A nanobody against a Moraxellaceae pilus assembly protein

This site asks a binder to cover nonpolar side chains on a set of strands, accommodate the acidic and basic groups around them, and meet a loop rich in glycine and proline that offers mostly backbone. The target is a pilus assembly protein from Moraxellaceae, possibly a single domain of it, and the binder is a nanobody of 124 residues.

Target sequence: MQPPRPGGIINFPIREISNLQSCYMPFVLGGGLFIPSNRPVVLGDDVFVVTSLPESSERIPLTGKVIWISHRASGTRPAGFAIQLLGEEGIKFKNAAEKLLVGKLSSANPTFTL

Starting nanobody: QVKLEESGGGLVQAGGSLRLSCAASERTDSSYGMAWFRQAPGAEREFVAVIIFADDETYYADSVKGRFTISRDNAKVTVYLQMNNLKREDTAVYFCAVIRSQSDYDRGSRSFYWGQGTQVTVSS

In silico complex, binder last:
């Protein structure tokens, strides 16, 4: 996992399906994404993320809104924050992510989020 | 605080072109990005294009790829949005935004600073 870029723009390529399963949040309206990070963020703030999905080299621009912050690592959950994905790019990402995760979204495996 | 001054909006026929400009009131360093968003009546604000100053990398919404080009003028802290082959669906208020560096988060600042917007209307 690469560190975020300076300036509120976050580079978060997702290389493995297991990483996608850990970070993707299907229960968030429009889809959600947990970003492991020690950088401070503010609830409700906009962020811009450049990501990619497993099995594709396409770089996907996403806009999101910070909806949850985990300040300290707890158990298997790293510190970081969750964003609600926005707009048509968010819907495209949600649909593609859920196709890759068919049969895994209700798994007993822990994720980085709720 | 950074102030943003958008210009270049107006009324244009479908198939036409416009060039939007956004001037920032303060110098930005290479860690900033600047972006264009738009908002049609009754809709949420949507991403259009961004340029990342560290490496001039650009990204576009799928709906505008191949028609819109974001660029900048390093000397004047100005970004441009060249909009070609305009469609009625492009009608919106276009907002410029500065996307601040991560170091600015520590001062309680928002990640995005928004301009006032400029109206683009595409007619038949």
């Amino acid at each position: 996992m690469q560190p975020p870029r300076p300036g509120g723009i976050i580079n978060f390529p997702i290389r493995e399906i297991s990483n996608l399963q850990s970070c993707y949040m299907p229960f968030v309206l429009g889809g959600g994404l947990f970003i492991p990070s020690n950088r401070p963020v503010v609830l409700g703030d906009d962020v811009f993320v450049v990501t990619s999905l497993p099995e594709s080299s396409e770089r996907i621009p996403l806009t999101g809104k910070v909806i949850w912050i985990s300040h300290r690592a707890s158990g298997t959950r790293p510190a970081g924050f969750a964003i609600q994905l926005l707009g048509e790019e968010g819907i495209k990402f949600k649909n593609a992510a859920e196709k890759l995760l068919v049969g895994k979204l209700s798994s007993a495996n822990p994720t980085f989020t709720l | 605080q950074v102030k943003l001054e958008e210009s270049g909006g107006g009324l244009v026929q479908a198939g036409g072109s416009l060039r939007l400009s956004c001037a920032a009131s303060e110098r930005t360093d290479s860690s900033y990005g600047m972006a264009w968003f738009r908002q049609a009546p009754g809709a949420e604000r949507e991403f259009v294009a961004v340029i990342i100053f560290a490496d001039d990398e650009t990204y576009y919404a799928d709906s505008v790829k191949g028609r819109f080009t974001i660029s900048r003028d390093n000397a004047k802290v100005t970004v441009y949005l060249q909009m070609n082959n305009l469609k009625r669906e492009d009608t919106a208020v276009y907002f410029c935004a500065v996307i601040r560096s991560q170091s600015d988060y520590d001062r309680g600042s928002r990640s995005f600073y928004w301009g006032q917007g400029t109206q683009v209307t595409v007619s038949s």

All structures here are computed, and each change's effect is inferred from a prediction rather than measured. Numbering runs sequentially along each chain, without an antibody scheme.

The first design is Arg100→Ser + Tyr105→Trp, both in the binder's CDR3. Arg100 shares a backbone hydrogen bond with target Gly8, while Tyr105 has no steady contact. With this pair, the binder is predicted to hold the target far less firmly. No reliable pose emerges. Serine keeps the backbone atoms that make the bond, so the cause may be loop shape, through either change.

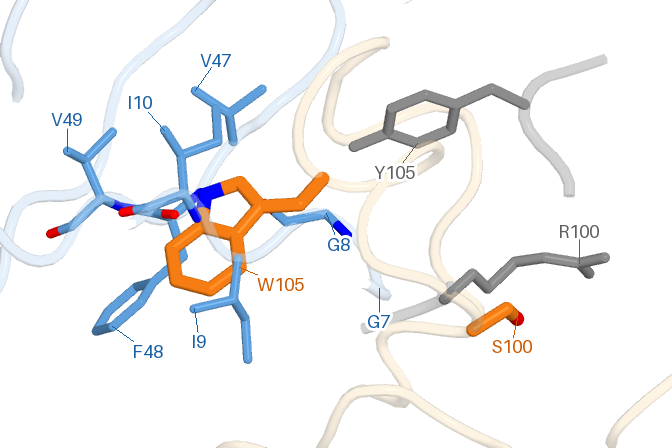
Arg100→Ser + Tyr105→Trp overlaid on the earlier pose near target Gly8, Ile9 and Phe48, with old side chains gray, new ones orange and target residues blue. The close-ups each come from a single predicted structure, whose polar contacts are dashed; a bond that most other predictions lack is treated as absent in the text.

Next is Asp104→Tyr, at a CDR3 position with no steady hold on the target. It hurts predicted binding badly, and the model cannot place the binder with confidence. The contacts do not explain this, though a large ring may disturb the loop's conformation.

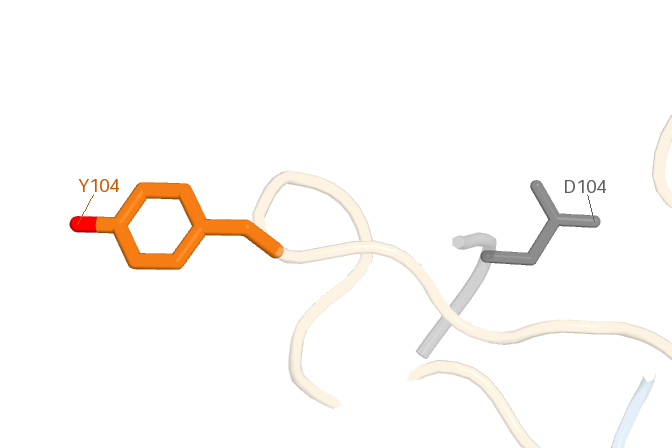
Asp104→Tyr overlaid on the earlier pose, with no target residue close enough to draw.

Consider Gly33→Phe + Tyr105→His. Gly33, in CDR1, just grazes target Ile9, and Tyr105 makes no lasting contact. The pair greatly worsens computed binding and leaves the pose uncertain. A phenyl ring may not fit where glycine sat so near the target, but the histidine could also be responsible.

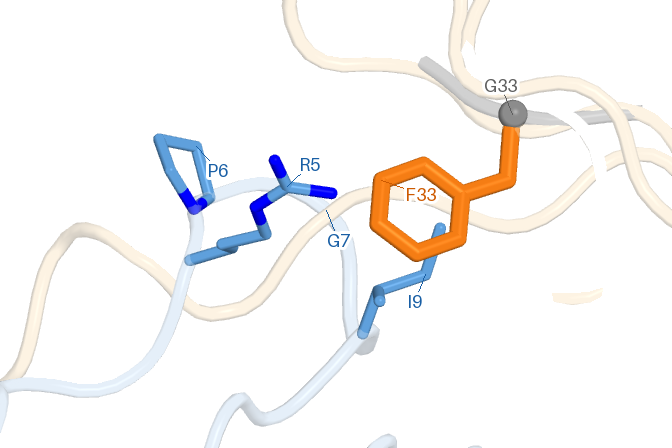
Gly33→Phe overlaid on the earlier pose beside target Pro6, Gly7 and Ile9.

Val50→Ile + Phe112→Ser alters CDR2, where the binder's Val50 rests on target Phe48, and CDR3, where Phe112 lies against target Asp46 and Val47. With both in place, modelled binding is far weaker than for the best design so far, with no dependable pose. Serine probably cannot replace the ring's broad surface, and isoleucine may add crowding.

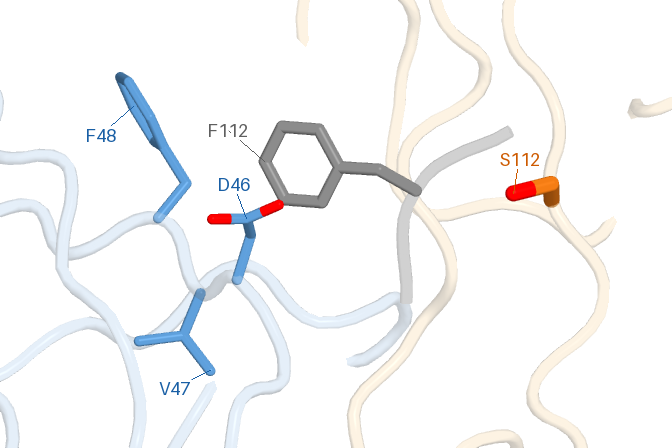
Phe112→Ser overlaid on the earlier pose beside target Asp46, Val47 and Phe48.

Gln102→Trp + Asp106→Glu stays within CDR3, where Gln102 leans on target Arg39 and Asp106 has no regular partner. This variant is predicted to bind less strongly, and its placement is unresolved. Tryptophan may be too bulky beside Arg39, although its effect cannot be separated from that of the longer acid.

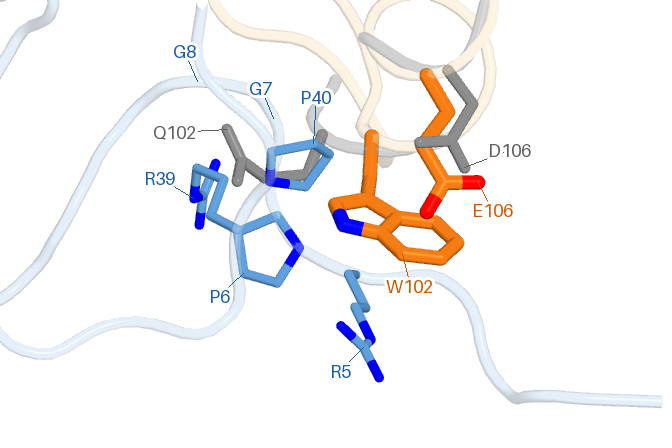
Gln102→Trp + Asp106→Glu, with target Pro6, Arg39 and Pro40.

Val50→Leu + Tyr105→Arg again replaces the valine against target Phe48 and the tyrosine that lacks a steady contact. Should these changes be made, recognition is expected to deteriorate sharply. No convincing pose remains. Valine may already fill the space available, yet every design altering Tyr105 has also fared badly, so the tyrosine could be supporting the binder's own structure.

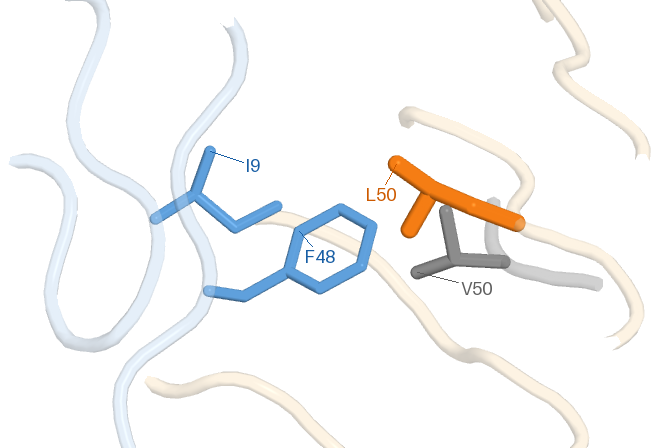
Val50→Leu, with target Ile9 and Phe48.

Gly33→Ala + Ala54→Ser changes the glycine that skims target Ile9 and a CDR2 alanine with no consistent contact. With this pair, the binder holds the target more firmly in the prediction, and both changes are carried forward. Ala33 now sits against Ile9 and Ser54 brushes target Pro6, while the binder's Arg110 loses its salt bridge to target Asp45. A methyl group plausibly fills a gap too small for phenylalanine, though the gain belongs to the pair.

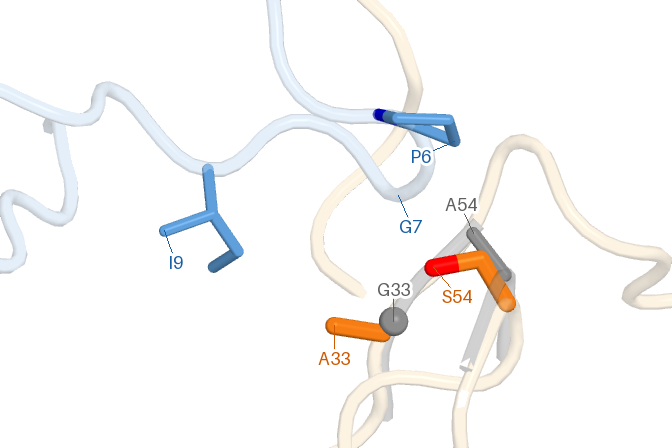
Gly33→Ala + Ala54→Ser, with target Pro6, Gly7 and Ile9.

Now take Gln102→Pro, where the CDR3 glutamine at this stage only grazes target Arg39 and Pro40. It helps predicted binding and is kept. The proline nestles against Pro40, the binder's Arg110 and Ser111 settle onto target Asp45 and Val47 respectively, and framework Glu46 is no longer close to the like charge of target Glu88. A compact ring that restricts the backbone probably helps seat the whole loop.

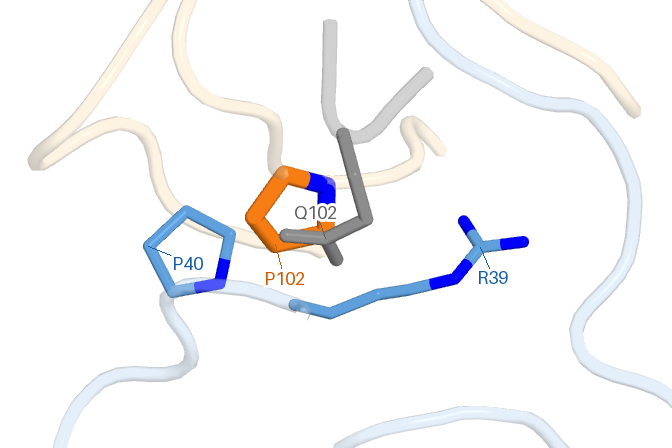
Gln102→Pro, with target Arg39 and Pro40.

Consider Glu57→Leu + Tyr59→Gln in CDR2. Glu57, which began with a salt bridge to target Arg59, here touches it only lightly, and Tyr59 lies across target Val50, Arg59 and Pro61. The pair makes computed binding much worse, with no trustworthy pose. Removing both an acid and an aromatic ring likely leaves the target's arginine without suitable partners.

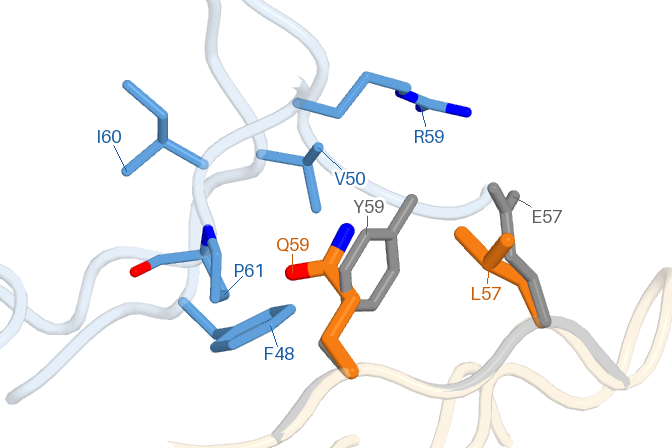
Glu57→Leu + Tyr59→Gln overlaid on the earlier pose near target Val50, Arg59 and Pro61.

Pro102→Arg + Ser103→Tyr replaces the CDR3 proline resting on target Pro40 and a serine that skims target Pro6 and Pro40. With these in place, predicted binding is far weaker than for the best design so far, and the pose is undefined. The loop loses a restraint and gains two large side chains, one positively charged near target Arg39, and any of these could be costly.

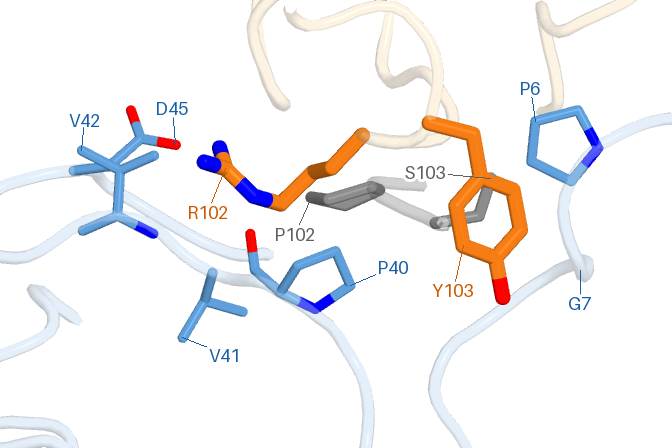
Pro102→Arg + Ser103→Tyr overlaid on the earlier pose near target Pro6, Pro40 and Asp45.

In Ser30→Trp + Ile99→Thr, the CDR1 serine has slight contact with target Arg5, and the CDR3 isoleucine presses on target Phe48. The variant seems, by computation, to bind far less strongly, and it finds no settled pose. Smaller, more polar threonine would cover Phe48 poorly, though the tryptophan may share the blame.

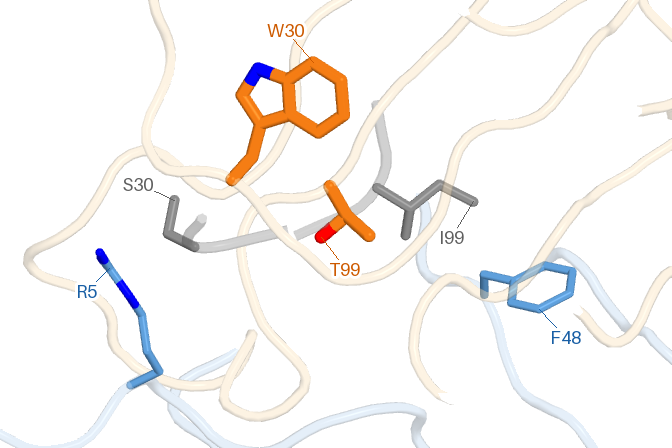
Ser30→Trp + Ile99→Thr overlaid on the earlier pose near target Arg5 and Phe48.

Ser30→Pro + Asp104→Pro changes the same serine near target Arg5 and the CDR3 aspartate, which now brushes target Pro40. Should both be made, recognition is predicted to improve greatly, and the pair is carried forward. Pro104 rests on Pro40, while Pro30 has no steady contact. The binder's Phe37 reaches target Thr63, Arg110 meets target Val42, and Ser111 trades its packing on target Val47 for a hydrogen bond to the backbone of target Asp46. Proline may fix a useful loop shape where tyrosine at 104 could not, but neither proline is tested alone.

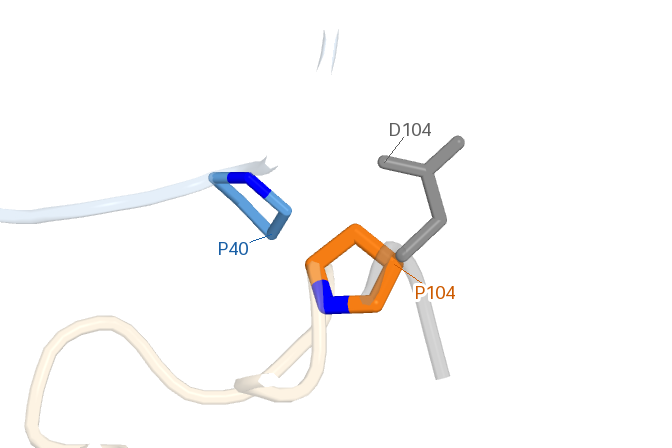
Asp104→Pro, with target Pro40.

Tyr59→Trp enlarges the CDR2 ring that covers target Val50, Arg59 and Pro61 and now hydrogen-bonds to Arg59. With it, the modelled binder holds the target far less firmly. Tryptophan covers the same residues but loses that bond. The binder's Ser31 and Ser111 also lose hydrogen bonds to the target backbone at Gly8 and Asp46, and its Phe47 leaves target Pro61, although Ser111 gains a bond to target Arg39. Tyrosine's hydroxyl and size both appear to matter, with the larger ring perhaps shifting the binder.

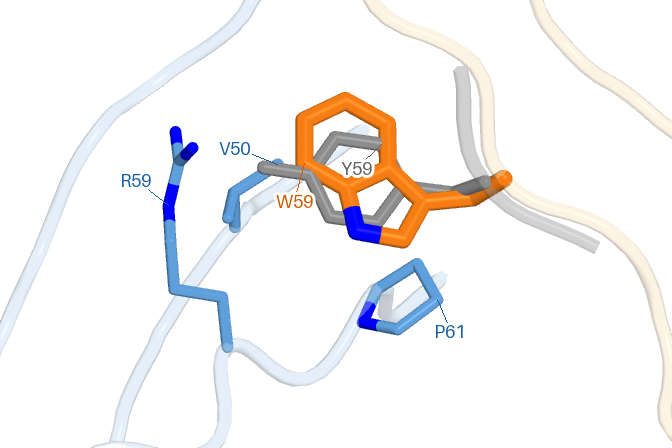
Tyr59→Trp, with target Val50, Arg59 and Pro61.

Next comes Glu57→Asp + Tyr59→Pro, at the CDR2 residues that hold target Arg59, now by a salt bridge and by packing with a hydrogen bond, respectively. It severely hurts predicted binding, and no credible pose is found. Aspartate keeps the charge with less reach, while proline removes the aromatic ring and may distort the backbone.

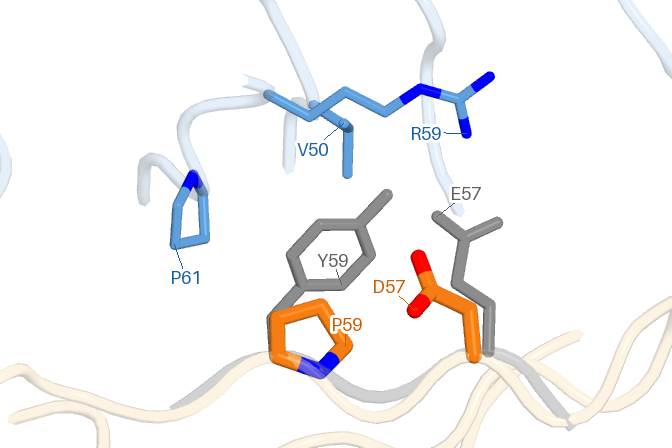
Glu57→Asp + Tyr59→Pro overlaid on the earlier pose near target Val50, Arg59 and Pro61.

Consider Ile99→Met, at the CDR3 residue that now fits against target Gly8, Ile9 and Phe48. This single change makes computed binding much worse and leaves the placement in doubt. Methionine is also nonpolar, but it is unbranched and flexible. Taken with the threonine design, this suggests that the spot needs isoleucine's shape as well as its hydrophobicity.

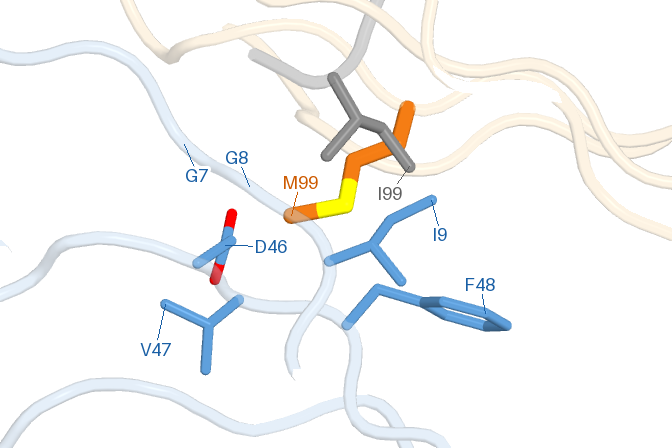
Ile99→Met, with target Gly8, Ile9 and Phe48.

Ile52→Tyr + Pro102→Arg replaces a CDR2 isoleucine lying on target Ile9 and the CDR3 proline against target Arg39 and Pro40. With both in place, modelled binding is far weaker than for the best design so far. Tyr52 keeps Ile9 and reaches target Arg5, but Arg102 only skims target Pro40, Val41, Val42 and Asp45. The binder's Arg110 comes away from Val42 and Asp45, and its Asp62 ends up near the like-charged target Glu58. Losing the proline probably unseats CDR3, although the tyrosine may contribute.

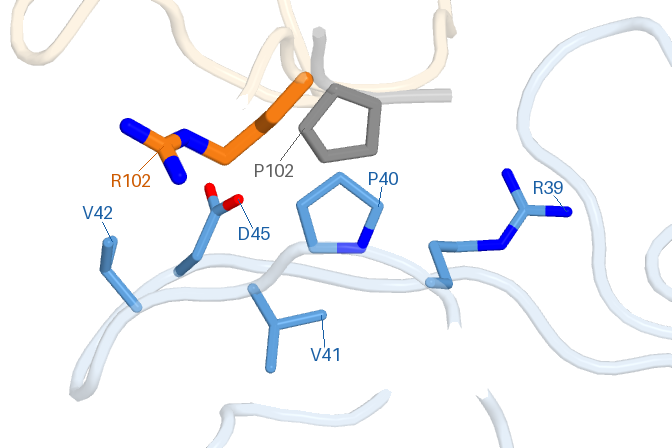
Pro102→Arg, with target Arg39, Pro40, Val42 and Asp45.

In Ser101→Arg + Phe112→Ile, both in CDR3, the serine lightly touches target Gly7, Gly8 and Arg39, and the phenylalanine spans target Asp46, Val47 and Phe48. This variant is expected to bind less strongly. Arg101 lies against Arg39, bringing positive charges together, and Ile112 no longer reaches Phe48. The binder's Arg100 gains a backbone hydrogen bond to Arg39, while Ser111 exchanges its bond to the Asp46 backbone for packing on Val47. Repulsion, reduced nonpolar cover or both could explain the loss.

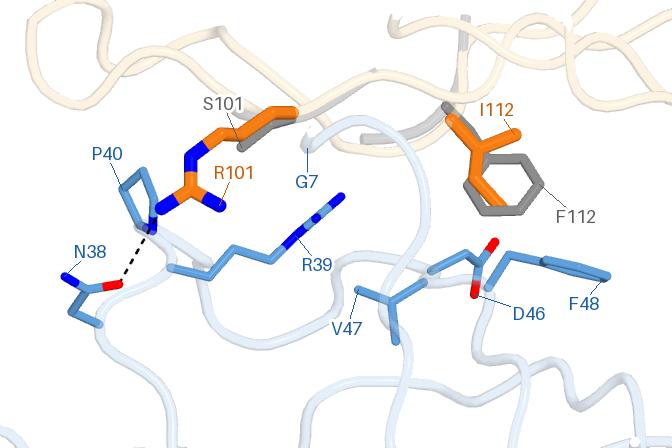
Ser101→Arg + Phe112→Ile, with target Arg39, Asp46, Val47 and Phe48.

Ser54→Val changes a CDR2 serine that by now has no steady contact. Should it be made, predicted recognition continues about unaltered, and the serine stays. Valine finds no lasting partner either, and new hydrogen bonds to target Arg39 from the binder's Arg100 backbone and Ser111 bring no evident gain. This tolerance hints that Ala33 mattered more than Ser54 in their earlier pairing.

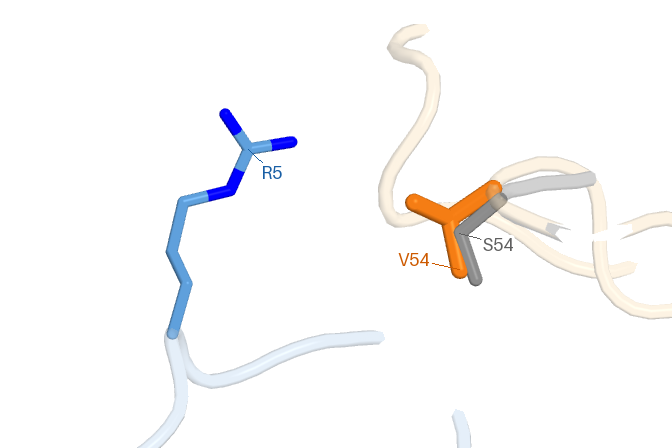
Ser54→Val, with target Arg5.

The best design overall carries Ser30→Pro + Gly33→Ala + Ala54→Ser + Gln102→Pro + Asp104→Pro. It is predicted to bind far better than the start, with a confidently modelled interface.

Final nanobody: QVKLEESGGGLVQAGGSLRLSCAASERTDPSYAMAWFRQAPGAEREFVAVIIFSDDETYYADSVKGRFTISRDNAKVTVYLQMNNLKREDTAVYFCAVIRSPSPYDRGSRSFYWGQGTQVTVSS

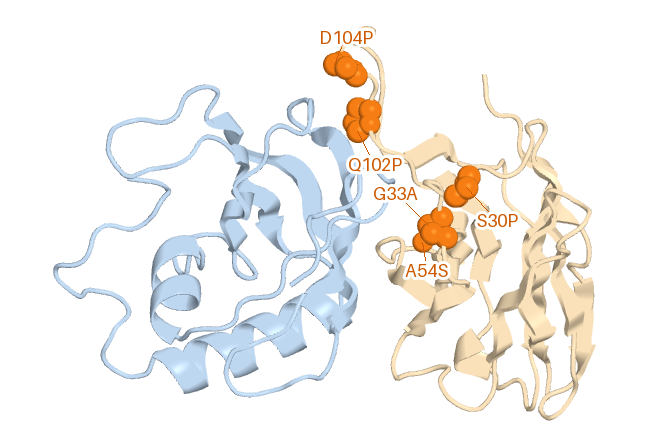
The whole final complex, with the target pale blue, the binder pale orange and side chains that differ from the start as orange spheres.

The predictions favor a closely fitted nonpolar centre. Target Phe48 is covered by the binder's Phe47, Val50, Ile99 and Phe112, and target Ile9 by Ala33, Ile52 and Ile99, with the backbone of Ser31 bonding to target Gly8. Position 99 appears to need isoleucine's branched shape. Paired changes point, less firmly, to a small side chain at 33, valine at 50 and an aromatic ring at 112.

Around that centre, they favor compact prolines at binder positions 102 and 104 against target Pro40, with the clearest evidence at 102 and with Pro104 supported only alongside Pro30. Target Arg59 is best met by the binder's Tyr59 and Glu57. The final model also pairs binder Asp62 with target Lys92 and bonds Ser111 to target Asp45 and Asp46, though neither binder position is varied. Position 54 seems tolerant of small side chains. The predictions argue against tryptophan at 59, methionine at 99 and tyrosine at 104. More tentatively, they discourage added bulk at 33 or 102, arginine at 101 or 102 near target Arg39, and replacing Tyr105 merely because it lacks a steady contact.